The target is a PH domain-containing protein.

Target sequence: MERLLSHSITPTDKPEWLLKLQRAINQGYSLRGIENSEKGWRELKDFVDWFIYKLYDRRDIMVRSRITSCLMVEDGQTQLLIKRNGKLIQTYYISK

Starting binder, a nanobody numbered sequentially along its chain: QVQLVESGGGMVQPGGSLRLSCAASGFTFDHFADSWVRRAPGKGPEWVSTILERIAFIDYADSVKGRFTISRDNAKNTLYLQMNSLKPEDTALYYCAKQRFSQPEEYQYWGQGTQVTVSS

Predicted starting complex, target first:
């Protein structure tokens, strides 16, 4: 059973929005699994991008912070990266 | 084609309850977020609640947490909002809306709205 895991690059005091995102991903993807395919990763990225947009829309983060996501494939492994102002703060990946 | 039709609005006293429904038709894909958005007199739109049934994600505006419950009946393709402990400030025209994940800046589909009036 493949599991979606996370790795944080941020200091120990993670912002509340990142904790909320982590909980949502755990409920929707970590416990239920993710389809390890282009479609499955795109659906996760679309959810993350939607979540980030709603943070701005609900003013849960400062407008001057630019939060983005991207998919990266390296050595046959896909990761979803989250960056703040161009700096990596969080990754998601599949462990076997 | 695609239609969203809200119902269940009405007039209630403070502390009362209403259940709003949003019947959807013409949708053949399940890659949407379903939301309730309200517009009070003289104010802009205010997000109320969102459900992403596929991943069991639900969220609420702080102003309605603990009082409102969003849900779906997938067999009927119908979205619900159970509103309890209603307050005069909940008075608004309530819309259901659907949004594709790929376009998070806007809601692509809206209903006509259903009026909720909470009179003191």
């Amino acid at each position: 059973m493949e599991r979606l895991l996370s790795h944080s690059i941020t200091p120990t005091d993670k912002p509340e929005w990142l904790l909320k995102l982590q909980r949502a991903i755990n409920q929707g993807y970590s416990l239920r699994g993710i389809e390890n395919s282009e479609k499955g990763w795109r659906e996760l990225k679309d959810f993350v991008d939607w979540f980030i947009y709603k943070l701005y829309d609900r003013r849960d983060i400062m407008v001057r912070s630019r939060i983005t996501s991207c998919l990266m494939v390296e050595d046959g492994q896909t990761q979803l990266l989250i960056k703040r102002n161009g700096k990596l703060i969080q990754t998601y990946y599949i462990s076997k | 084609q695609v239609q969203l039709v809200e119902s269940g609005g009405g007039m209630v006293q403070p502390g009362g309850s209403l259940r709003l429904s949003c019947a959807a038709s013409g949708f053949t894909f399940d890659h949407f977020a379903d939301s309730w958005v309200r517009r009070a007199p003289g104010k802009g739109p205010e997000w109320v609640s969102t459900i992403l049934e596929r991943i069991a994600f639900i969220d609420y505006a702080d102003s309605v947490k603990g009082r409102f419950t969003i849900s779906r009946d997938n067999a009927k393709n119908t979205l619900y909002l159970q509103m309890n402990s209603l307050k005069p400030e909940d008075t608004a025209l309530y819309y259901c809306a659907k949004q594709r994940f790929s376009q998070p800046e806007e809601y692509q589909y809206w209903g006509q709205g259903t009026q909720v009036t909470v009179s003191s």

All structures and binding effects described here are computed, not measured.

## Mutant 1: I55E and P104Y

Do I55E in the binder's CDR2 loop and P104Y in its CDR3 loop improve predicted binding?

Prediction: No, this is a regression, and the starting design remains the running best.

One change puts a charge in place of a hydrophobic side chain, and the other trades rigid proline for a large aromatic residue. Neither design can be placed reliably on the target, so contacts cannot explain the result.

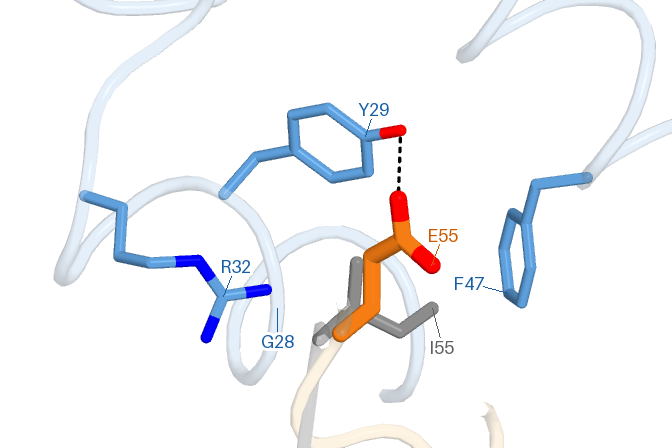
Binder change I55E, with the old side chain in gray, the new one in orange, and target G28, Y29, R32 and F47 in blue. Only one of the repeated predictions is pictured each time, with dashes for its possible hydrogen bonds; the text follows the consensus of the predictions, so the two can differ.

## Mutant 2: L52D and Y107R

Are L52D in CDR2 and Y107R in CDR3 expected to strengthen binding?

Prediction: No, binding gets weaker, and both changes are dropped.

Each introduces a charge, which is costly to bury without a partner. The binder's placement is still uncertain, however, so the cause stays open.

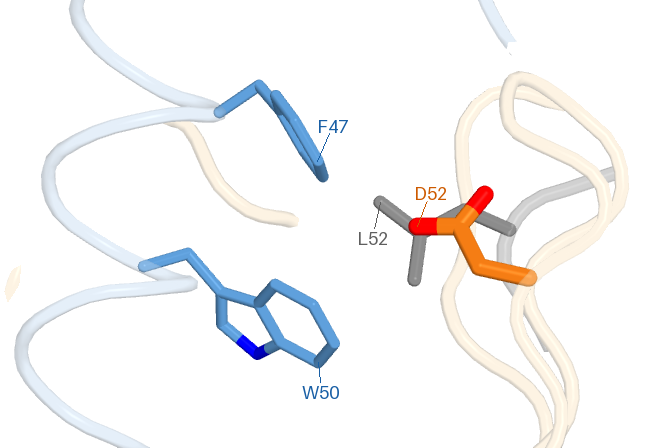
Binder change L52D, with target F47 and W50.

## Mutant 3: E53D and F101L

Evaluate E53D in CDR2 with F101L in CDR3: is the modelled binder better, worse or equivalent?

Prediction: A far better binder, which becomes the running best.

The nanobody now takes up a well-defined position, with its L101 resting against D46, F47 and W50 on a target helix. Binder D53 makes no consistent contact. Leucine may fit this largely aromatic patch better than the bulkier phenylalanine, though the two changes arrive together and neither can claim the gain alone.

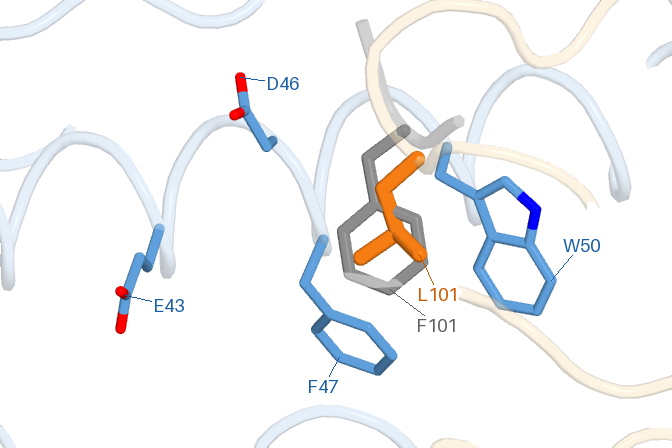
Binder change F101L, with target E43, D46, F47 and W50.

## Mutant 4: L101I

Does the L101I mutant represent an improvement in computed binding?

Prediction: No; binding is neither better nor worse, and L101 stays.

Isoleucine meets target D46, F47 and W50 just as leucine does. The patch seems to accept an aliphatic side chain of this size wherever it branches.

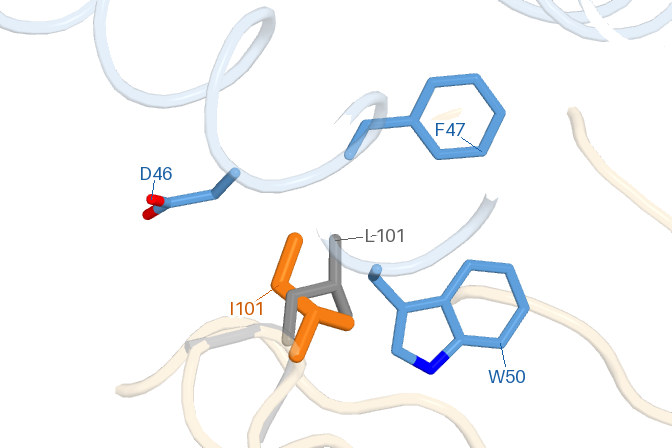
Binder change L101I, with target D46, F47 and W50.

## Mutant 5: L52V

Does L52V strengthen predicted binding to the target?

Prediction: Yes, it strengthens binding, and V52 joins the running best.

Both side chains lie against target F47 and W50, so the differences appear nearby. Binder D53 gains a salt bridge and a backbone hydrogen bond to target R32. Binder I55 leaves target Y29 and forms a backbone-to-backbone hydrogen bond with target G28, while binder R54 no longer sits near the like charge of target K39. The shorter valine probably lets CDR2 settle more snugly.

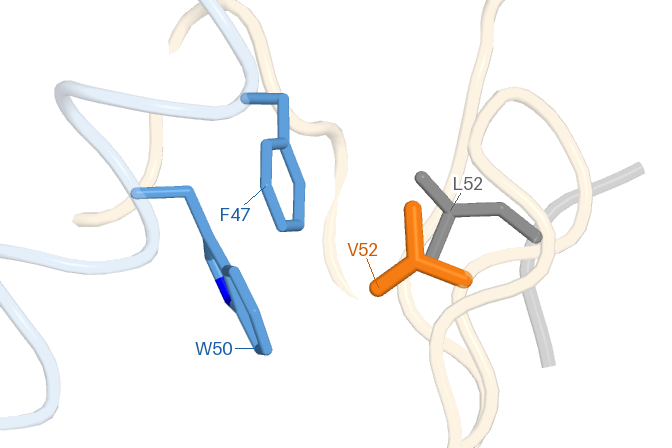
Binder change L52V, with target F47 and W50.

## Mutant 6: F57W and P104I

Evaluate F57W in CDR2 with P104I: is predicted binding better, worse or equivalent?

Prediction: Far worse, so neither change is kept.

Binder W57 retains phenylalanine's contacts with target A24, F47, W50 and F51 but loses target K20. Binder I104, like proline, touches target W50 and Y53. Elsewhere, binder I55 loses its bond to target G28, and binder E105 parts from target Y53. A larger ring may displace CDR2, or losing proline may loosen CDR3.

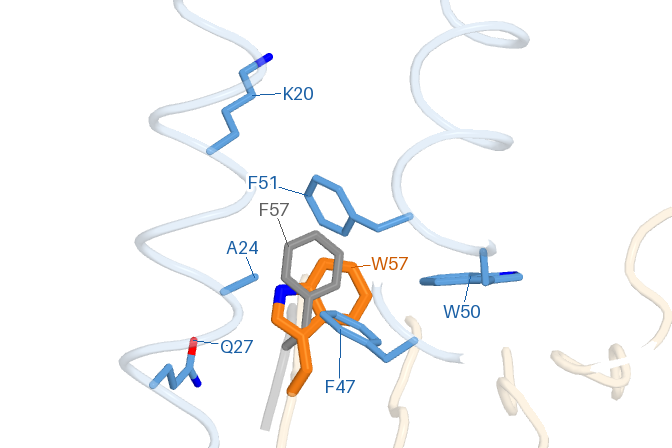
Binder change F57W, with target K20, A24, F47, W50 and F51.

## Mutant 7: V52L and E105Y

Does V52L with E105Y in CDR3 represent an improvement in modelled binding?

Prediction: No, a large regression, and the running best stands.

Binder Y105 keeps glutamate's contact with target Y53 and adds a backbone hydrogen bond to it. Binder L52 still meets target F47 and W50, but the CDR2 bonds to target R32 and G28 that came with valine disappear. This supports the idea that leucine holds the loop slightly out of place, although E105Y may add to the loss.

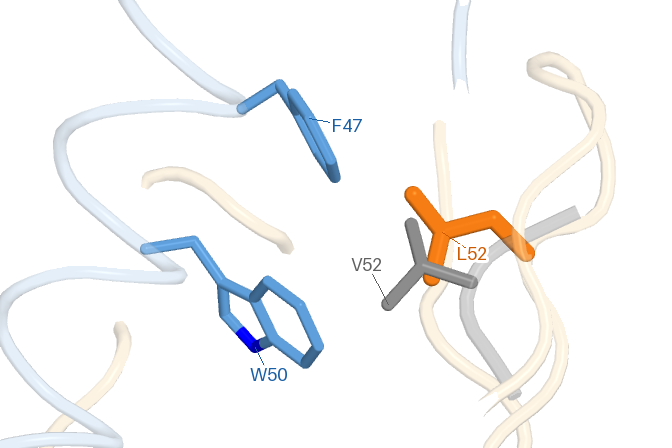
Binder change V52L, with target F47 and W50.

## Mutant 8: A56H and P104K

Do A56H in CDR2 and P104K strengthen computed binding?

Prediction: No, binding gets much weaker, and both are discarded.

Binder A56 touches target L31 and R32 and bonds through its backbone to target Q27; histidine keeps only the L31 contact. Binder K104 adds target D49 to proline's partners, yet binder H31 loses target E43 and the backbone bond to target G28 breaks. Crowding in CDR2 or a more flexible CDR3 could be responsible.

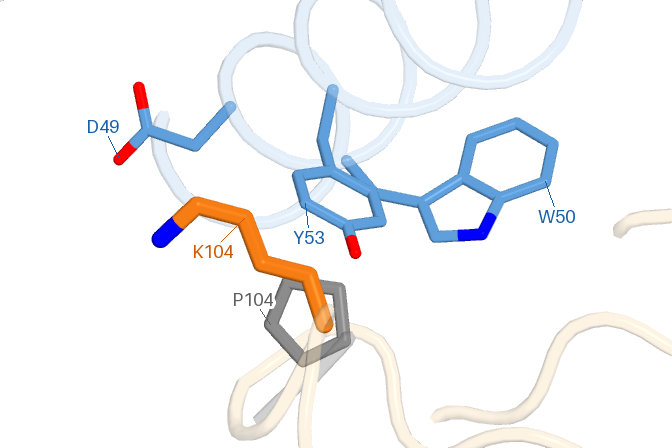
Binder change P104K, with target D49, W50 and Y53.

## Mutant 9: V52Y

Evaluate V52Y: is the binder expected to be better, worse or equivalent?

Prediction: A worse binder, so V52 remains.

Tyrosine touches target F47 but loses valine's contact with target W50. The CDR2 bonds to target R32 and G28 vanish, binder I55 returns to target Y29, and binder R54 approaches the positive charge of target R32. As with leucine, extra bulk here appears to unseat the loop.

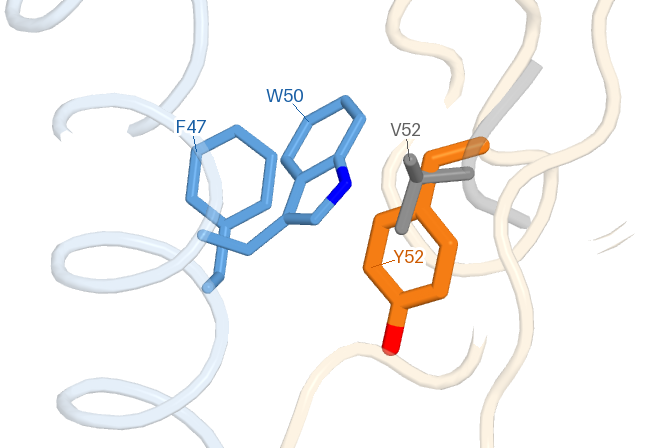
Binder change V52Y, with target F47 and W50.

## Mutant 10: L101W and E105W

Do L101W and E105W bring an improvement in predicted binding?

Prediction: No, a severe regression, and neither is carried forward.

In the running best, L101 sits against target D46, F47 and W50, and E105 against target Y53. With both tryptophans, the binder has no dependable placement. Overfilling the site at binder position 101 is plausible, since the designs with phenylalanine there also lack one.

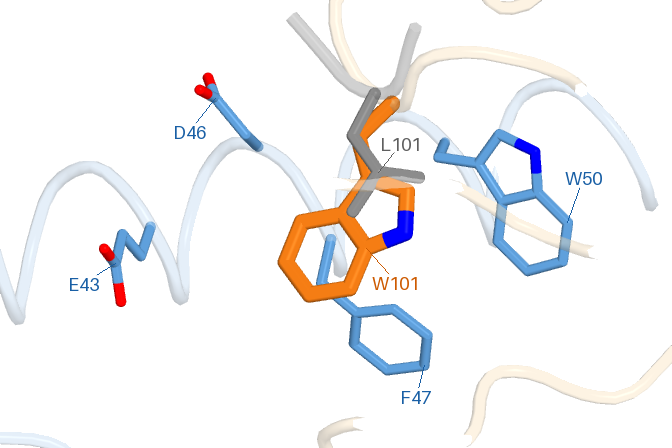
Binder change L101W, with target E43, D46, F47 and W50.

## Mutant 11: R54H and L101N

Are R54H in CDR2 and L101N expected to strengthen binding?

Prediction: No, binding gets far weaker, and the running best is unchanged.

The arrangement of the complex again becomes uncertain. Histidine is shorter than arginine and mostly neutral, so it is unlikely to reproduce binder R54's salt bridge with target E43 and hydrogen bond to the backbone of target G33. Asparagine puts a polar amide where leucine meets aromatic rings. Either could do the damage.

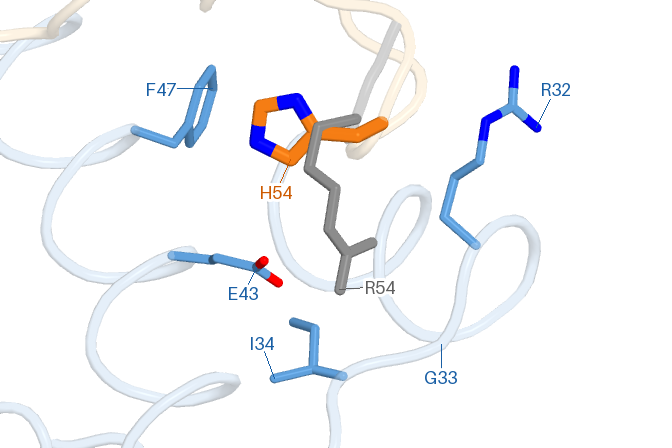
Binder change R54H, with the mutant laid onto the earlier design's pose beside target R32, G33, I34, E43 and F47.

## Mutant 12: A33V and V52T

Evaluate A33V in CDR1 with V52T: is computed binding better, worse or equivalent?

Prediction: Much worse, so both are set aside.

Binder residue 33 touches target W50 before and after, while T52 keeps target F47 but loses W50. CDR2 also gives up D53's salt bridge and A56's contact with target R32, along with the bond to target G28. Threonine has nearly valine's shape, so its hydroxyl may suit this hydrophobic spot poorly, but the added bulk of binder V33 could matter too.

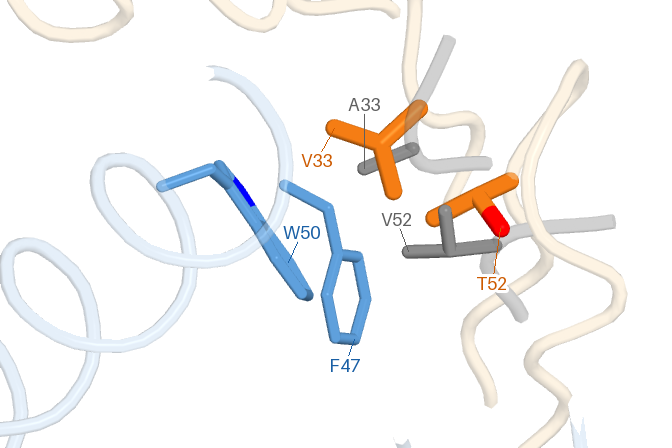
Binder changes V52T and A33V, with target F47 and W50.

## Mutant 13: R54Y

Does the R54Y mutant represent an improvement in modelled binding?

Prediction: No, a large regression, and R54 is retained.

Tyrosine lies against target E43 and hydrogen-bonds to the target backbone at E43 and F47, but arginine's salt bridge to E43 and bond to target G33 are gone. Binder I55 and A56 also lose links to target G28, Q27 and R32. This lone change suggests that arginine's charge and reach help anchor the whole loop.

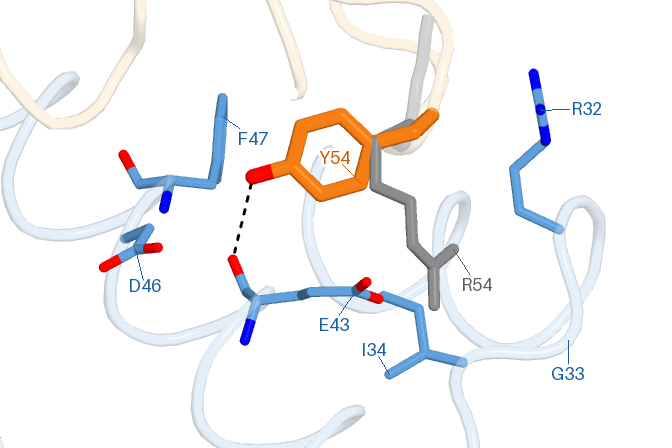
Binder change R54Y, with target R32, G33, E43 and F47.

## Mutant 14: D59E and P104W

Do D59E in CDR2 and P104W strengthen predicted binding?

Prediction: No, binding weakens sharply, and neither change survives.

Binder E59 preserves aspartate's salt bridges with target K20 and R58. Binder W104 keeps target Y53 but loses W50, and the backbone bond to target G28 goes as well. Compact proline may fit these rings better than tryptophan, though the longer acid could also shift CDR2.

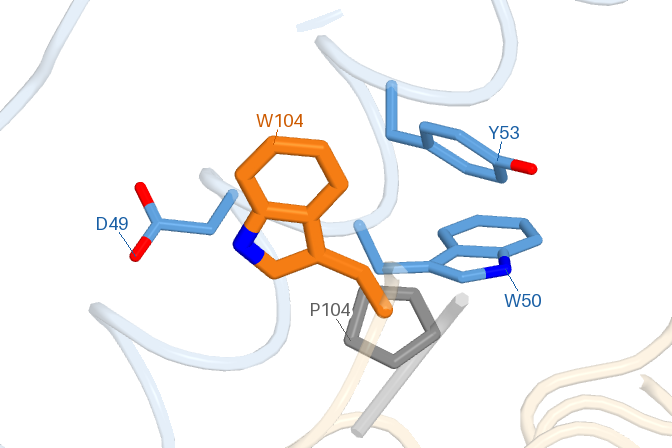
Binder change P104W, with target D49, W50 and Y53.

## Mutant 15: T50Y and R54E

Evaluate T50Y with R54E, both in CDR2: is the modelled binder better, worse or equivalent?

Prediction: A far worse binder, so the running best holds.

Binder Y50 keeps threonine's contact with target W50 and also reaches target K54, forming a hydrogen bond. Binder E54 gains a backbone bond to target R32, but it puts a negative charge beside target E43, where arginine makes a salt bridge. That repulsion, with the lost bonds to target G33 and G28, probably outweighs the new contacts.

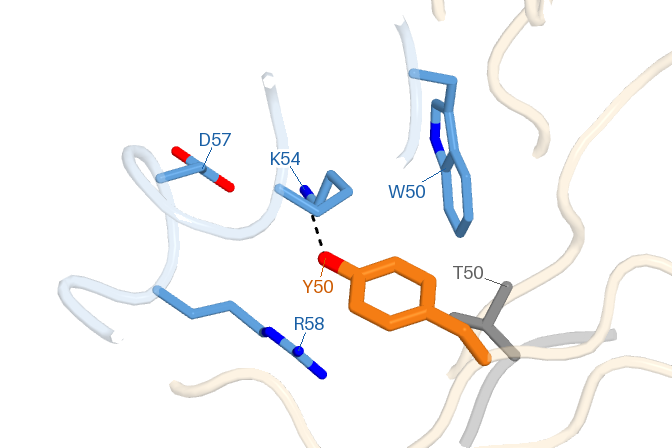
Binder change T50Y, with target W50, K54, D57 and R58.

## Mutant 16: P104V and Q108W

Do P104V and Q108W, both in CDR3, improve computed binding?

Prediction: No, a regression, and both are left behind.

Binder V104 holds on to target Y53 but loses proline's contact with target W50. Binder Q108 has no lasting partner, and tryptophan there only grazes target K54. That, and a new contact between binder R54 and target I34, seem too little to make up for the proline.

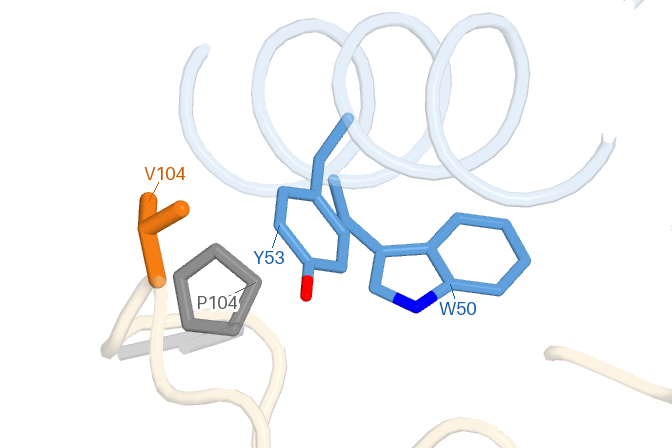
Binder change P104V, with target W50 and Y53.

## Mutant 17: H31N and I55M

Are H31N in CDR1 and I55M expected to strengthen binding?

Prediction: Yes, they strengthen binding, and both enter the running best.

Binder M55 keeps isoleucine's contacts with target G28 and F47 and extends to target I25 and L44. Binder P104 gains a backbone hydrogen bond to target K54. In exchange, the backbone bond to target G28 is lost, and binder N31 only brushes target E43, to which histidine hydrogen-bonds.

Long, flexible methionine probably fills the hydrophobic space more fully, though its effect is not separated from that of H31N. The G28 bond, missing from many poorer mutants, is evidently not essential.

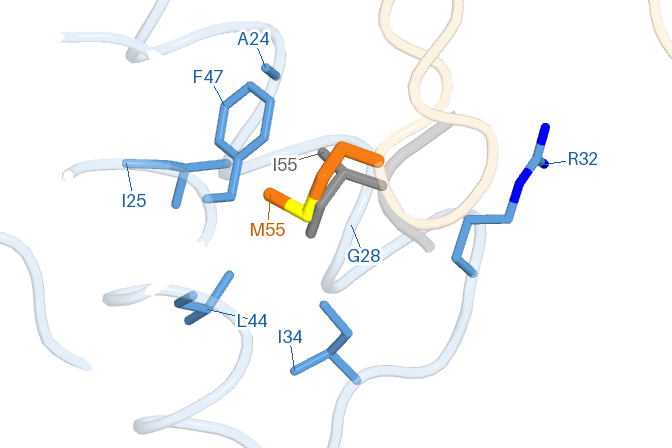
Binder change I55M, with target I25, G28, L44 and F47.

## Mutant 18: F57L and D59S

Evaluate F57L with D59S: is predicted binding better, worse or equivalent?

Prediction: Far worse, so F57 and D59 stay.

Binder L57 still reaches target A24, F47, W50 and F51, but without an aromatic ring. Binder S59 forfeits the salt bridges to target K20 and R58 and merely skims R58. Binder R54 also loses its bridge to target E43, and binder M55 slips off target G28. Lost charge pairing and thinner packing may both contribute.

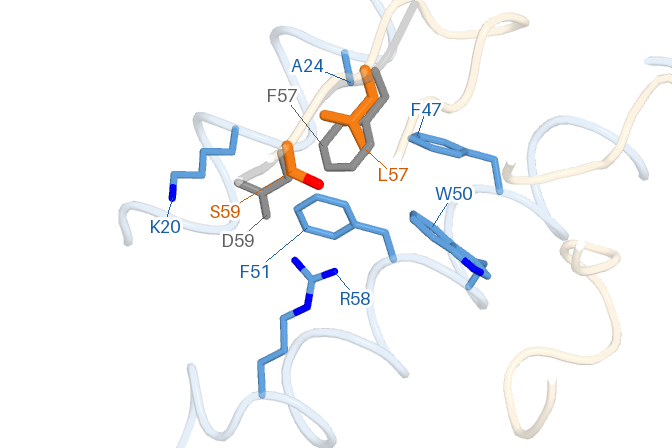
Binder changes F57L and D59S, with target K20, A24, F47, W50, F51 and R58.

## Mutant 19: N31Q and F57L

Does N31Q with F57L represent an improvement in modelled binding?

Prediction: No, a large regression, and neither is adopted.

Binder Q31 turns a faint contact with target E43 into a hydrogen bond to its backbone. Binder L57 keeps phenylalanine's partners and adds target K20, while binder M55 again leaves target G28. These contacts do little to explain so large a drop. Both mutants containing F57L fare badly, which hints that the ring matters, but that change is never tested alone.

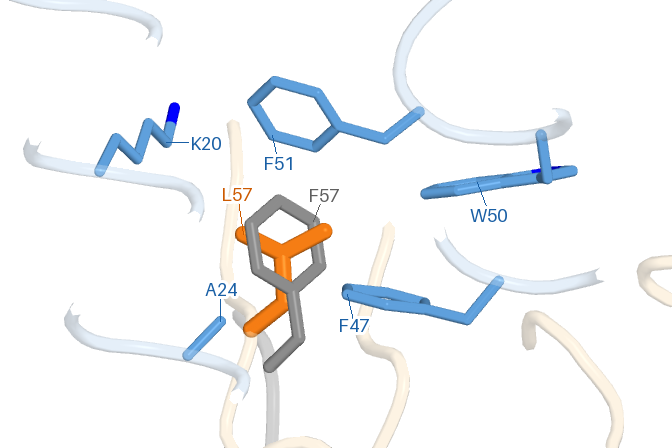
Binder change F57L, with target K20, A24, F47, W50 and F51.

## What the target wants

The best design overall is mutant 17, which carries H31N, L52V, E53D, I55M and F101L. It is predicted to bind far better than the start, with a confidently modelled interface.

Final sequence: QVQLVESGGGMVQPGGSLRLSCAASGFTFDNFADSWVRRAPGKGPEWVSTIVDRMAFIDYADSVKGRFTISRDNAKNTLYLQMNSLKPEDTALYYCAKQRLSQPEEYQYWGQGTQVTVSS

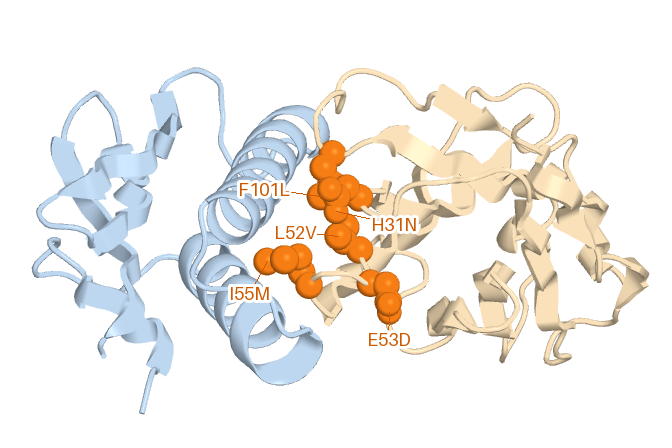
The whole final complex, with the target in pale blue, the binder in pale orange, and side chains that differ from the start as orange spheres.

The predictions favor closely fitted hydrophobic side chains around target F47 and W50. On the binder, that means small valine at 52, leucine or isoleucine at 101, and probably phenylalanine at 57. Methionine at 55 extends this core toward target I25 and L44. Binder P104 covers target W50 and Y53, and every mutant replacing it fares worse, although each carries a second change.

Around the core, the predictions favor complementary charges: binder R54 with target E43, binder D53 with target R32, and binder D59 with target K20 and R58. Small residues at binder positions 33, 50 and 56 complete the fit, with the A56 backbone bonding to target Q27. Binder Q99 bonds to target W50 and K54, and framework W47 rests against target R58, but neither is varied.

The predictions argue against larger side chains at binder position 52 and against replacing R54. Less directly, they disfavor polar residues at 52 and 101, aromatic bulk at 101, and removing the charge at 59. They favor side chains that leave CDR2 and CDR3 well seated over those that add a contact at their neighbors' expense.